The target is a nuclear transport factor 2 family protein from Variovorax.

Target sequence: MTSTSNDDLLAQVVFASTQAGEQIMRRDGTLPPLGIAFLGEAANFQVLNPLEEDGAKDLGGERLQERVHERLCAIAQQRDDVLAVSTVLYKRERGRIYVQVELPDEVLRPLAFAVARVNGVWTVSDSWMPLHHFVAAPVFAR

Starting minibinder sequence: SRSRIARLLEEGKMSRRELRRYLVKAGEISEFFGLSDAFFAFFTEEEREEFLSRFEEEVAEVLEELEEEEEE

A model of the two together, with the target as the first chain:
């Protein structure tokens, strides 16, 4: 069955971003900034976790986010098939995970999800609140 | 031009459950998780098995709910 619109892509991006964030929260009790690149070939994607790189554990959250942004930009410059990117940020003091999705021609306003332990299990809320300000720099050239 | 889901996302008029139902109905979610080596390389083998087990349960639940809706 073929996709009929960009709606399928956006649904995939938001769903995958929140699932990756939730899984890592469940595994680690916290979440570093994540970058996700959604690739056109075979409906595939690439997850960028900055803590997998040398020296990354010594970086603060802002530096880690900058590294994620640089890597997303590099992927978008090196490849022709990047359909979308997302940045996933956890703000412990607010109990929130933010997901900012970007398409080649627009940046969507971030979605804010509550995240908390429910019966001992880290759980990302089903619903979200859109933000009126962006939380990550644009990735695609414009 | 802006897609319908982009508008609904920015208006806060969808939920993760609704996104999951949309993807299952379109056949996208099982292909998505089944095709992504990069996604599974992110997790250990134990985490992958746990995820796949939960995924199969979630898909089955959504399919059952869709069948109930079609009867209405």
């Amino acid at each position: 069955m073929t996709s009929t619109s960009n709606d399928d892509l956006l649904a995939q991006v938001v769903f995958a971003s929140t699932q990756a964030g939730e899984q890592i929260m469940r595994r680690d009790g916290t979440l570093p900034p994540l970058g996700i690149a959604f690739l056109g070939e075979a409906a595939n994607f690439q997850v960028l976790n900055p803590l997998e790189e040398d020296g990354a554990k010594d970086l603060g959250g802002e530096r880690l986010q900058e590294r994620v942004h640089e890597r997303l930009c590099a992927i978008a410059q090196q490849r022709d098939d990047v359909l979308a990117v997302s940045t996933v940020l956890y703000k412990r003091e607010r109990g929130r995970i933010y997901v900012q999705v970007e398409l080649p021609d627009e940046v969507l306003r971030p979605l804010a999800f509550a995240v908390a332990r429910v019966n001992g299990v880290w759980t990302v809320s089903d619903s979200w609140m859109p933000l009126h300000h962006f939380v990550a720099a644009p990735v695609f050239a414009r | 031009s802006r897609s319908r889901i982009a508008r609904l996302l920015e208006e806060g008029k969808m939920s993760r459950r609704e996104l999951r139902r949309y993807l299952v109905k379109a056949g996208e979610i099982s292909e998505f998780f089944g095709l992504s080596d990069a996604f599974f390389a992110f997790f250990t083998e134990e985490e992958r098995e746990e995820f796949l087990s939960r995924f199969e349960e979630e898909v089955a639940e959504v399919l059952e709910e869709l069948e109930e809706e079609e009867e209405e």

All structures and binding changes described here were computed, and none was measured.

## Mutant 1

F51Y made predicted binding stronger and was kept. The starting design had no reliable placement on the target, whereas Tyr51, in the binder's fourth helix, hydrogen-bonded to target Gln19 and lay against Gln23. The added hydroxyl probably suited these polar neighbors and helped fix the binder's position.

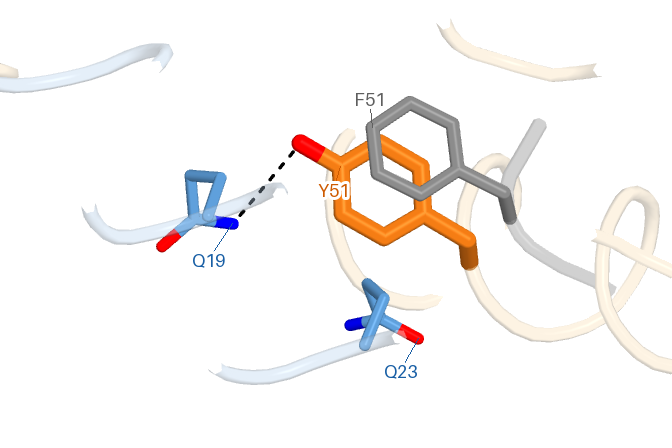
F51Y near target Gln19 and Gln23, with the old side chain gray, the new one orange and target residues blue. The close-ups each come from a single predicted structure, whose polar contacts are dashed; the text counts only contacts that most of the models share.

## Mutant 2

A6Q+L9I+A26Q+F32I was predicted to be advantageous and became the parent. In the first helix, Ala6 had only grazed the target, but Gln6 rested against its Leu10 and Leu108 and hydrogen-bonded to Glu106. Ile9 retained the old leucine's contacts with target Val14, Leu111 and Trp128 and added Leu10.

Binder position 26 remained marginal, and Ile32 kept only target Gln12 from the phenylalanine's broad footprint. Contact with target Phe45 passed from binder Ser36 to Leu35. A closer fit of the first helix may explain the gain, although the four replacements were not separated.

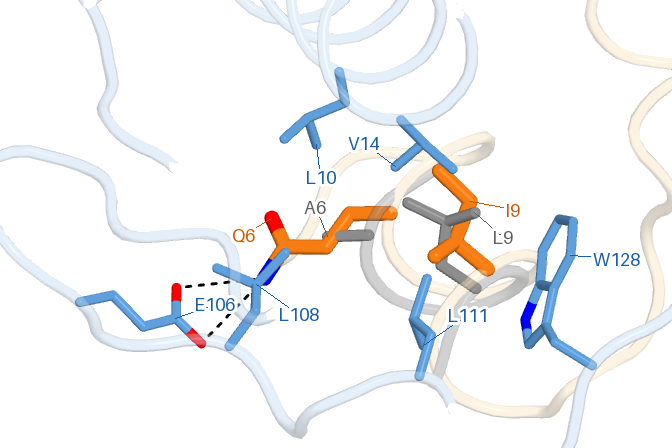
L9I and A6Q with target Leu10, Val14, Glu106, Leu108, Leu111 and Trp128.

## Mutant 3

With R2I+L19M+F42D+F43H, predicted binding was much weaker, and no dependable complex emerged. In the parent, Leu19 in the second helix had sat against target Ala11, Val14, Phe15 and Trp128, while Phe42 and Phe43 covered target Ile24 and Gln23, respectively. Making both phenylalanines polar plausibly cost important packing, but no single replacement could be blamed.

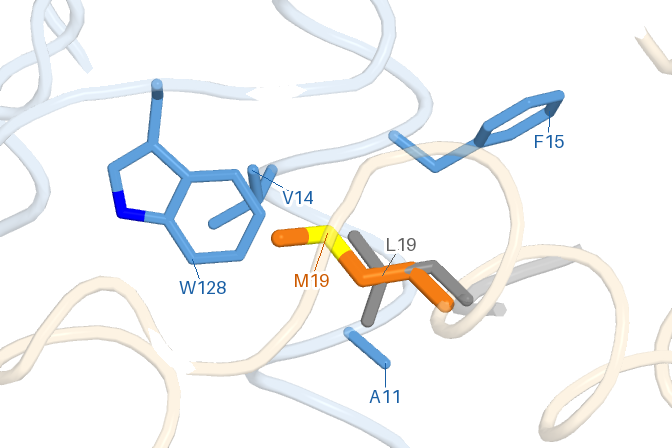
L19M among target Ala11, Val14, Phe15 and Trp128.

## Mutant 4

E10S+L19W+R20F+A38Y was predicted to be severely damaging and left the binder's placement uncertain. It removed the binder's Glu10 charge near target Glu106, but also introduced three aromatic rings. Tryptophan may have overfilled the Leu19 site, and the other rings may have crowded target Phe15, Phe45 or Val47.

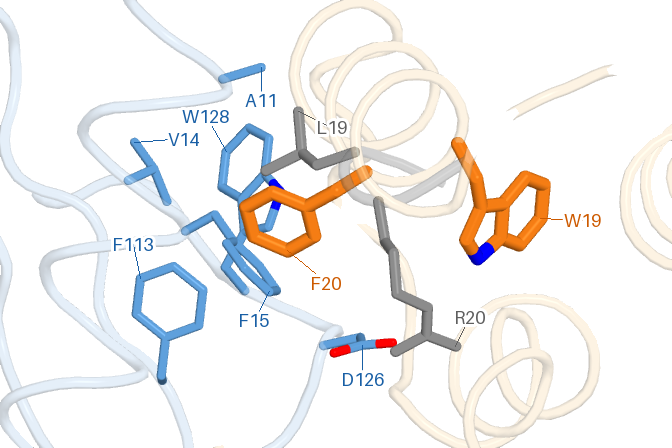
L19W and R20F near target Ala11, Val14, Phe15 and Trp128.

## Mutant 5

G34L+L35I left predicted binding essentially unchanged and was not retained. Position 34, in the binder's third helix, had no consistent target contact with either residue. Ile35 kept the leucine's contact with target Ala43 but lost Phe45, which binder Ser36 picked up, perhaps in compensation.

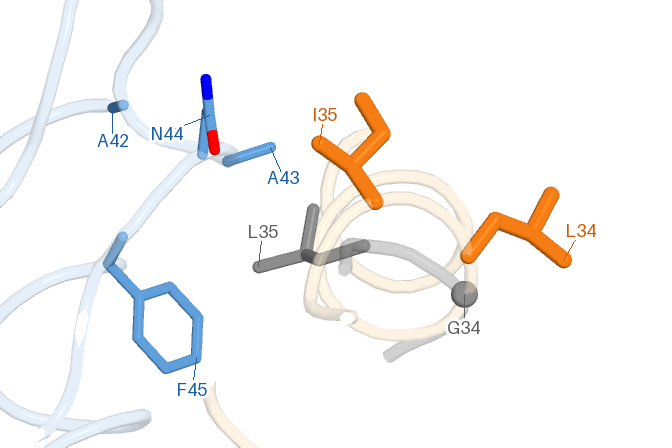
L35I and G34L beside target Ala43, Asn44 and Phe45.

## Mutant 6

The reversion I9L gave weaker predicted binding, so isoleucine stayed. Leu9 still touched target Val14 and Trp128 and kept its backbone hydrogen bond to the latter, but lost Leu10 and Leu111. Because the two side chains are isomers, shape seemed decisive, with the β-branched one fitting this hydrophobic patch better.

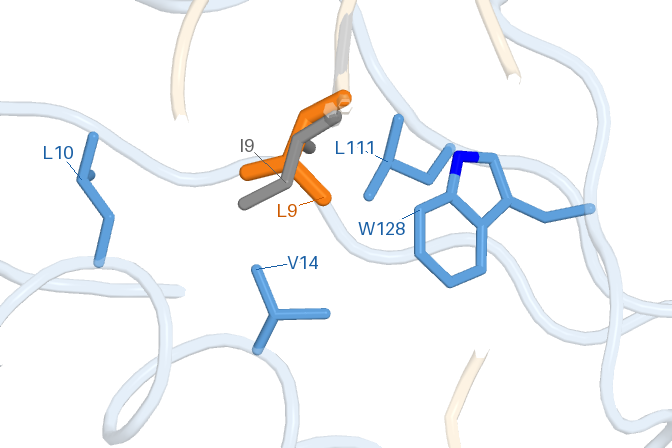
I9L with target Leu10, Val14, Leu111 and Trp128.

## Mutant 7

Predicted binding was stronger with S3G+D37K, which became the parent. Near the binder's N-terminus, Ser3 had hydrogen-bonded to target Asp7, whereas Gly3 only brushed Ser5 and Asp7. Binder Gln6 gained a backbone hydrogen bond to Asp7, and position 37 made no lasting contact before or after. Glycine may have let the chain resettle, but the contacts did not clearly explain the gain.

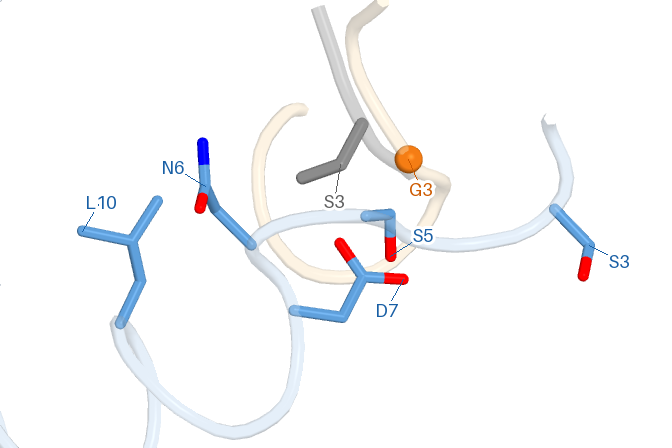
S3G near target Ser5, Asn6 and Asp7.

## Mutant 8

L35I+A41Q was predicted to be tolerated, without benefit, and the parent stood. Binder Leu35 had touched target Ala43 and Asn44, while Ile35 reached only Ala43. Gln41 made glancing contact with target Val47, where alanine had made no steady contact. Both differences were apparently too small to matter.

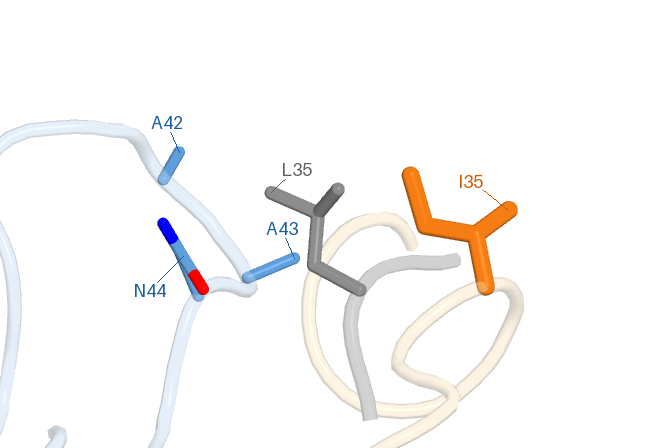
L35I next to target Ala42, Ala43 and Asn44.

## Mutant 9

I5R+L35F made predicted binding far weaker, with no trustworthy binding mode. Binder Ile5 had leaned on target Asp7 and made a backbone hydrogen bond to it. Arginine might seem a natural partner for that acid, but any benefit was not apparent. It may have disturbed the first helix, or Phe35 may have been too bulky beside target Ala43 and Asn44.

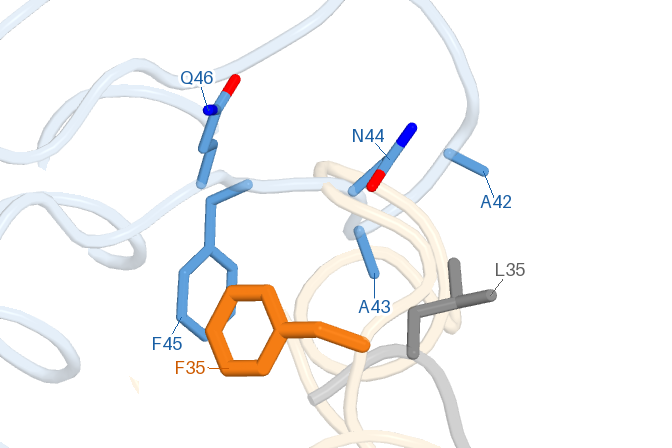
L35F with target Ala43, Asn44 and Phe45.

## Mutant 10

Q6V+E28L had no appreciable effect on predicted binding and was set aside. Val6 preserved the contacts with target Asp7 and Leu10 and added Asn6. Leu28 packed against target Asp8 and Gln12, removing the glutamate's likely repulsion from the former and its hydrogen bond to the latter. Binder Ile9 also lost target Val14, and binder Glu10 lost Leu108, so gains and losses may have cancelled.

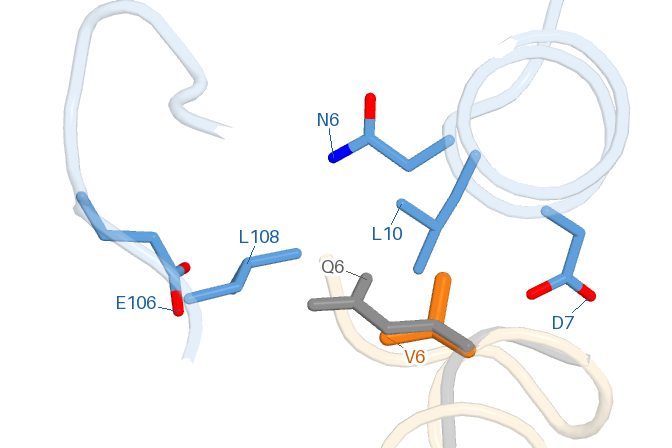
Q6V near target Asn6, Asp7 and Leu10.

## Mutant 11

For S15D+L19F+E28H+R54Y, predicted binding fell sharply, and the complex could not be reliably modelled. Binder loop residue Ser15 had hydrogen-bonded to target Asp126, so aspartate there probably set two negative charges together. The mutant also enlarged Leu19 and replaced the hydrogen-bond partners of target Gln12 and Gln23. Any of these could have contributed.

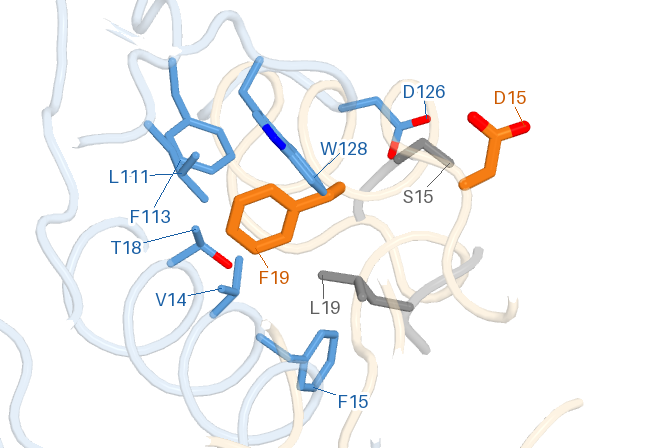
L19F and S15D with target Val14, Phe15, Asp126 and Trp128.

## Mutant 12

G12F+L35I was predicted to be highly damaging, and the binder lost its defined position. Since L35I had been tolerated in other combinations, G12F was the likelier cause. Gly12 lay in a binder loop just touching target Trp128 and Pro130, where a ring could have clashed or prevented a turn that needed glycine.

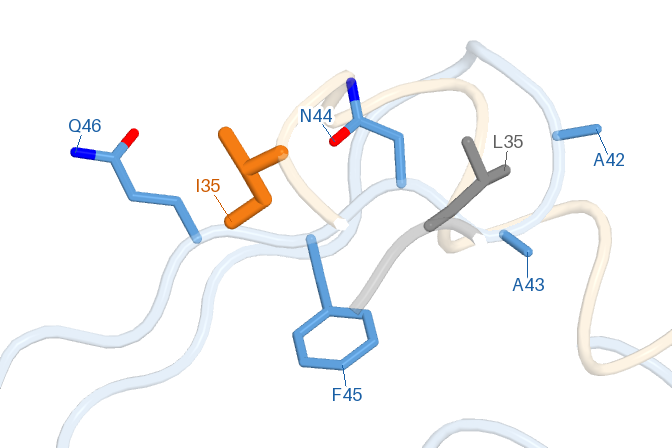
L35I near target Ala43, Asn44 and Phe45.

## Mutant 13

E10D was predicted to be neutral and was not adopted. Binder Glu10 had rested on target Leu108, close to the like-charged Glu106. The shorter aspartate avoided that acid but only skimmed Leu108, Arg109 and Pro130, apparently exchanging some packing for less repulsion.

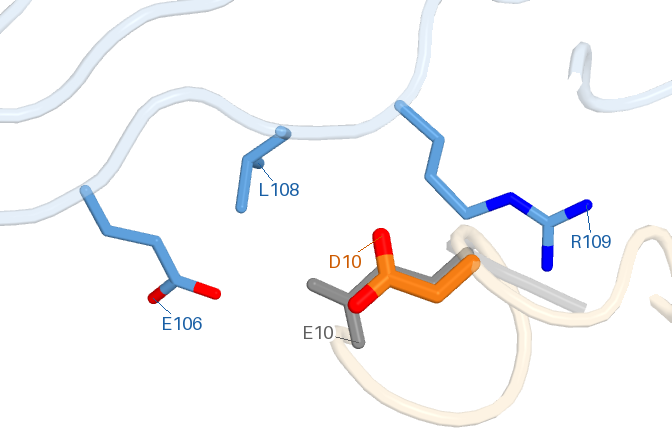
E10D beside target Glu106, Leu108 and Arg109.

## Mutant 14

Predicted binding was far weaker for S1N+E11K+R16E+E47D, which had no convincing placement. Binder positions 1 and 11 had been peripheral, and Glu47 had touched target Arg27. Arg16, in the second helix, had formed a salt bridge with target Glu22, hydrogen-bonded to Thr18, Gln19 and the Val124 backbone, and lain against Phe113 and Asp126. Reversing its charge between two target acids was the most probable cause, though it was not tested alone.

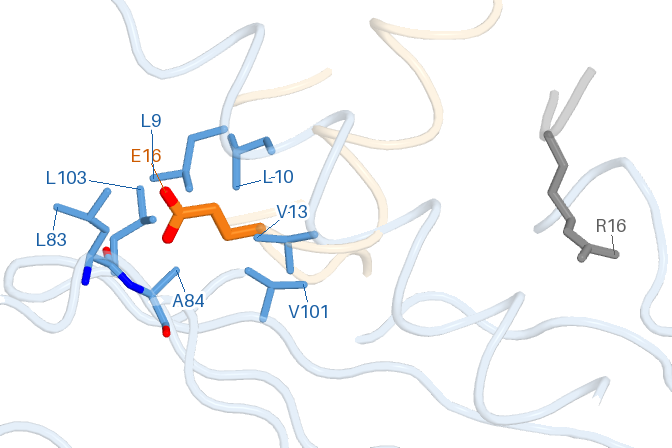
R16E with target Leu9, Leu10, Val13 and Leu103.

## Mutant 15

M14Q+F42Y was predicted to be very damaging and gave no well-defined complex. Binder Met14 had packed against target Trp128, and Phe42, in the third helix, against Val47, Asn49 and Glu52. Both replacements added polarity, which may have been costly to bury. An added hydroxyl had helped at position 51, but might have lacked room or a partner here.

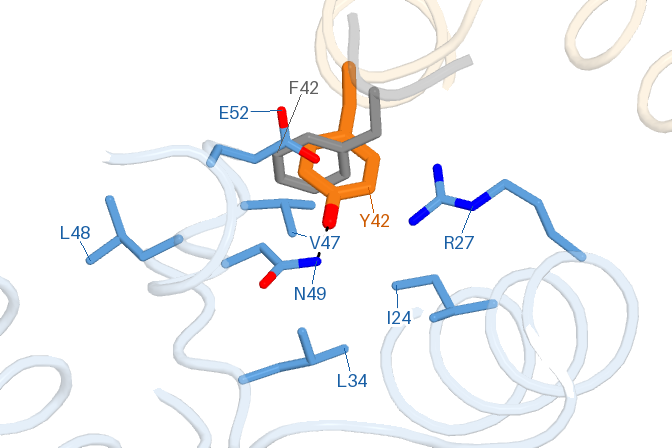
F42Y among target Ile24, Arg27, Val47, Asn49 and Glu52.

## Mutant 16

R20L+L35I strengthened predicted binding and was carried forward. Binder Leu20 lay against target Phe15 as arginine had, but without bringing a charge to that hydrophobic surface. Ile35 contacted target Ala16 and Phe45, where leucine had touched Ala43 and Asn44. L35I had brought no gain in earlier combinations, which suggested that R20L was responsible, alone or by letting Ile35 settle differently.

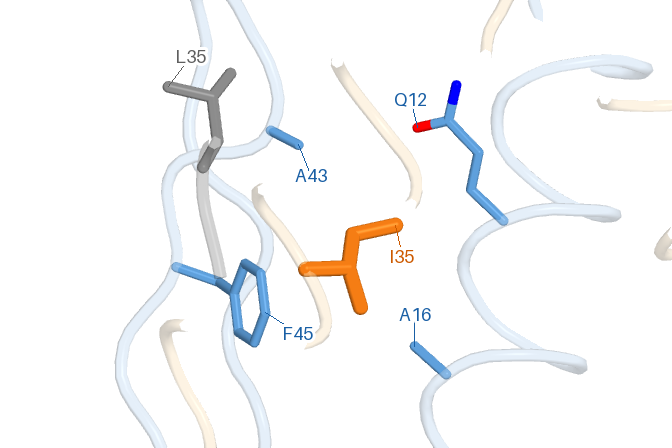
L35I with target Gln12, Ala16, Ala43 and Phe45.

## Final design and target preferences

Mutant 16 was the best overall, with a confidently modelled interface and far stronger predicted binding than the start. It carried S3G+A6Q+L9I+R20L+A26Q+F32I+L35I+D37K+F51Y.

Final sequence: SRGRIQRLIEEGKMSRRELLRYLVKQGEISEIFGISKAFFAFFTEEEREEYLSRFEEEVAEVLEELEEEEEE

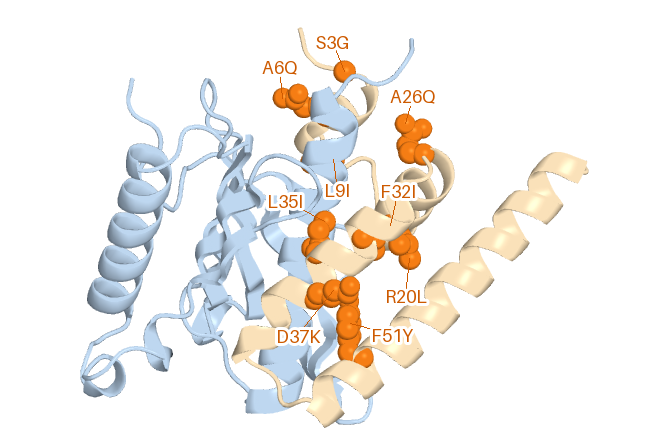
The whole final complex, with the target pale blue, the binder pale orange and side chains that differ from the start as orange spheres.

The predictions favored a hydrophobic center of closely fitting side chains. Binder Ile9, preferred over leucine, covered target Leu10, Val14, Leu111 and Trp128. Binder Leu19, Leu20, Leu23, Ile32 and Phe55 surrounded target Phe15, while Ile35 met Phe45, and Phe42 and Phe43 covered Ile24 and Arg27.

Around that center, the favored designs matched the target's polar groups. Binder Arg16 paired with target Glu22, Ser15 with Asp126, and Tyr51 with Gln19, while backbone hydrogen bonds held the binder's N-terminal end to Asp7. Binder positions 6, 10, 28, 34 and 41 accepted the replacements in neutral mutants.

The predictions argued against acids at binder positions 15 and 16, aromatic rings at 12, 19 and 35, and polar replacements at 14, 42 and 43. These cautions all came from mutants with several replacements, so each was less certain than the individually tested preferences for Ile9 and Tyr51.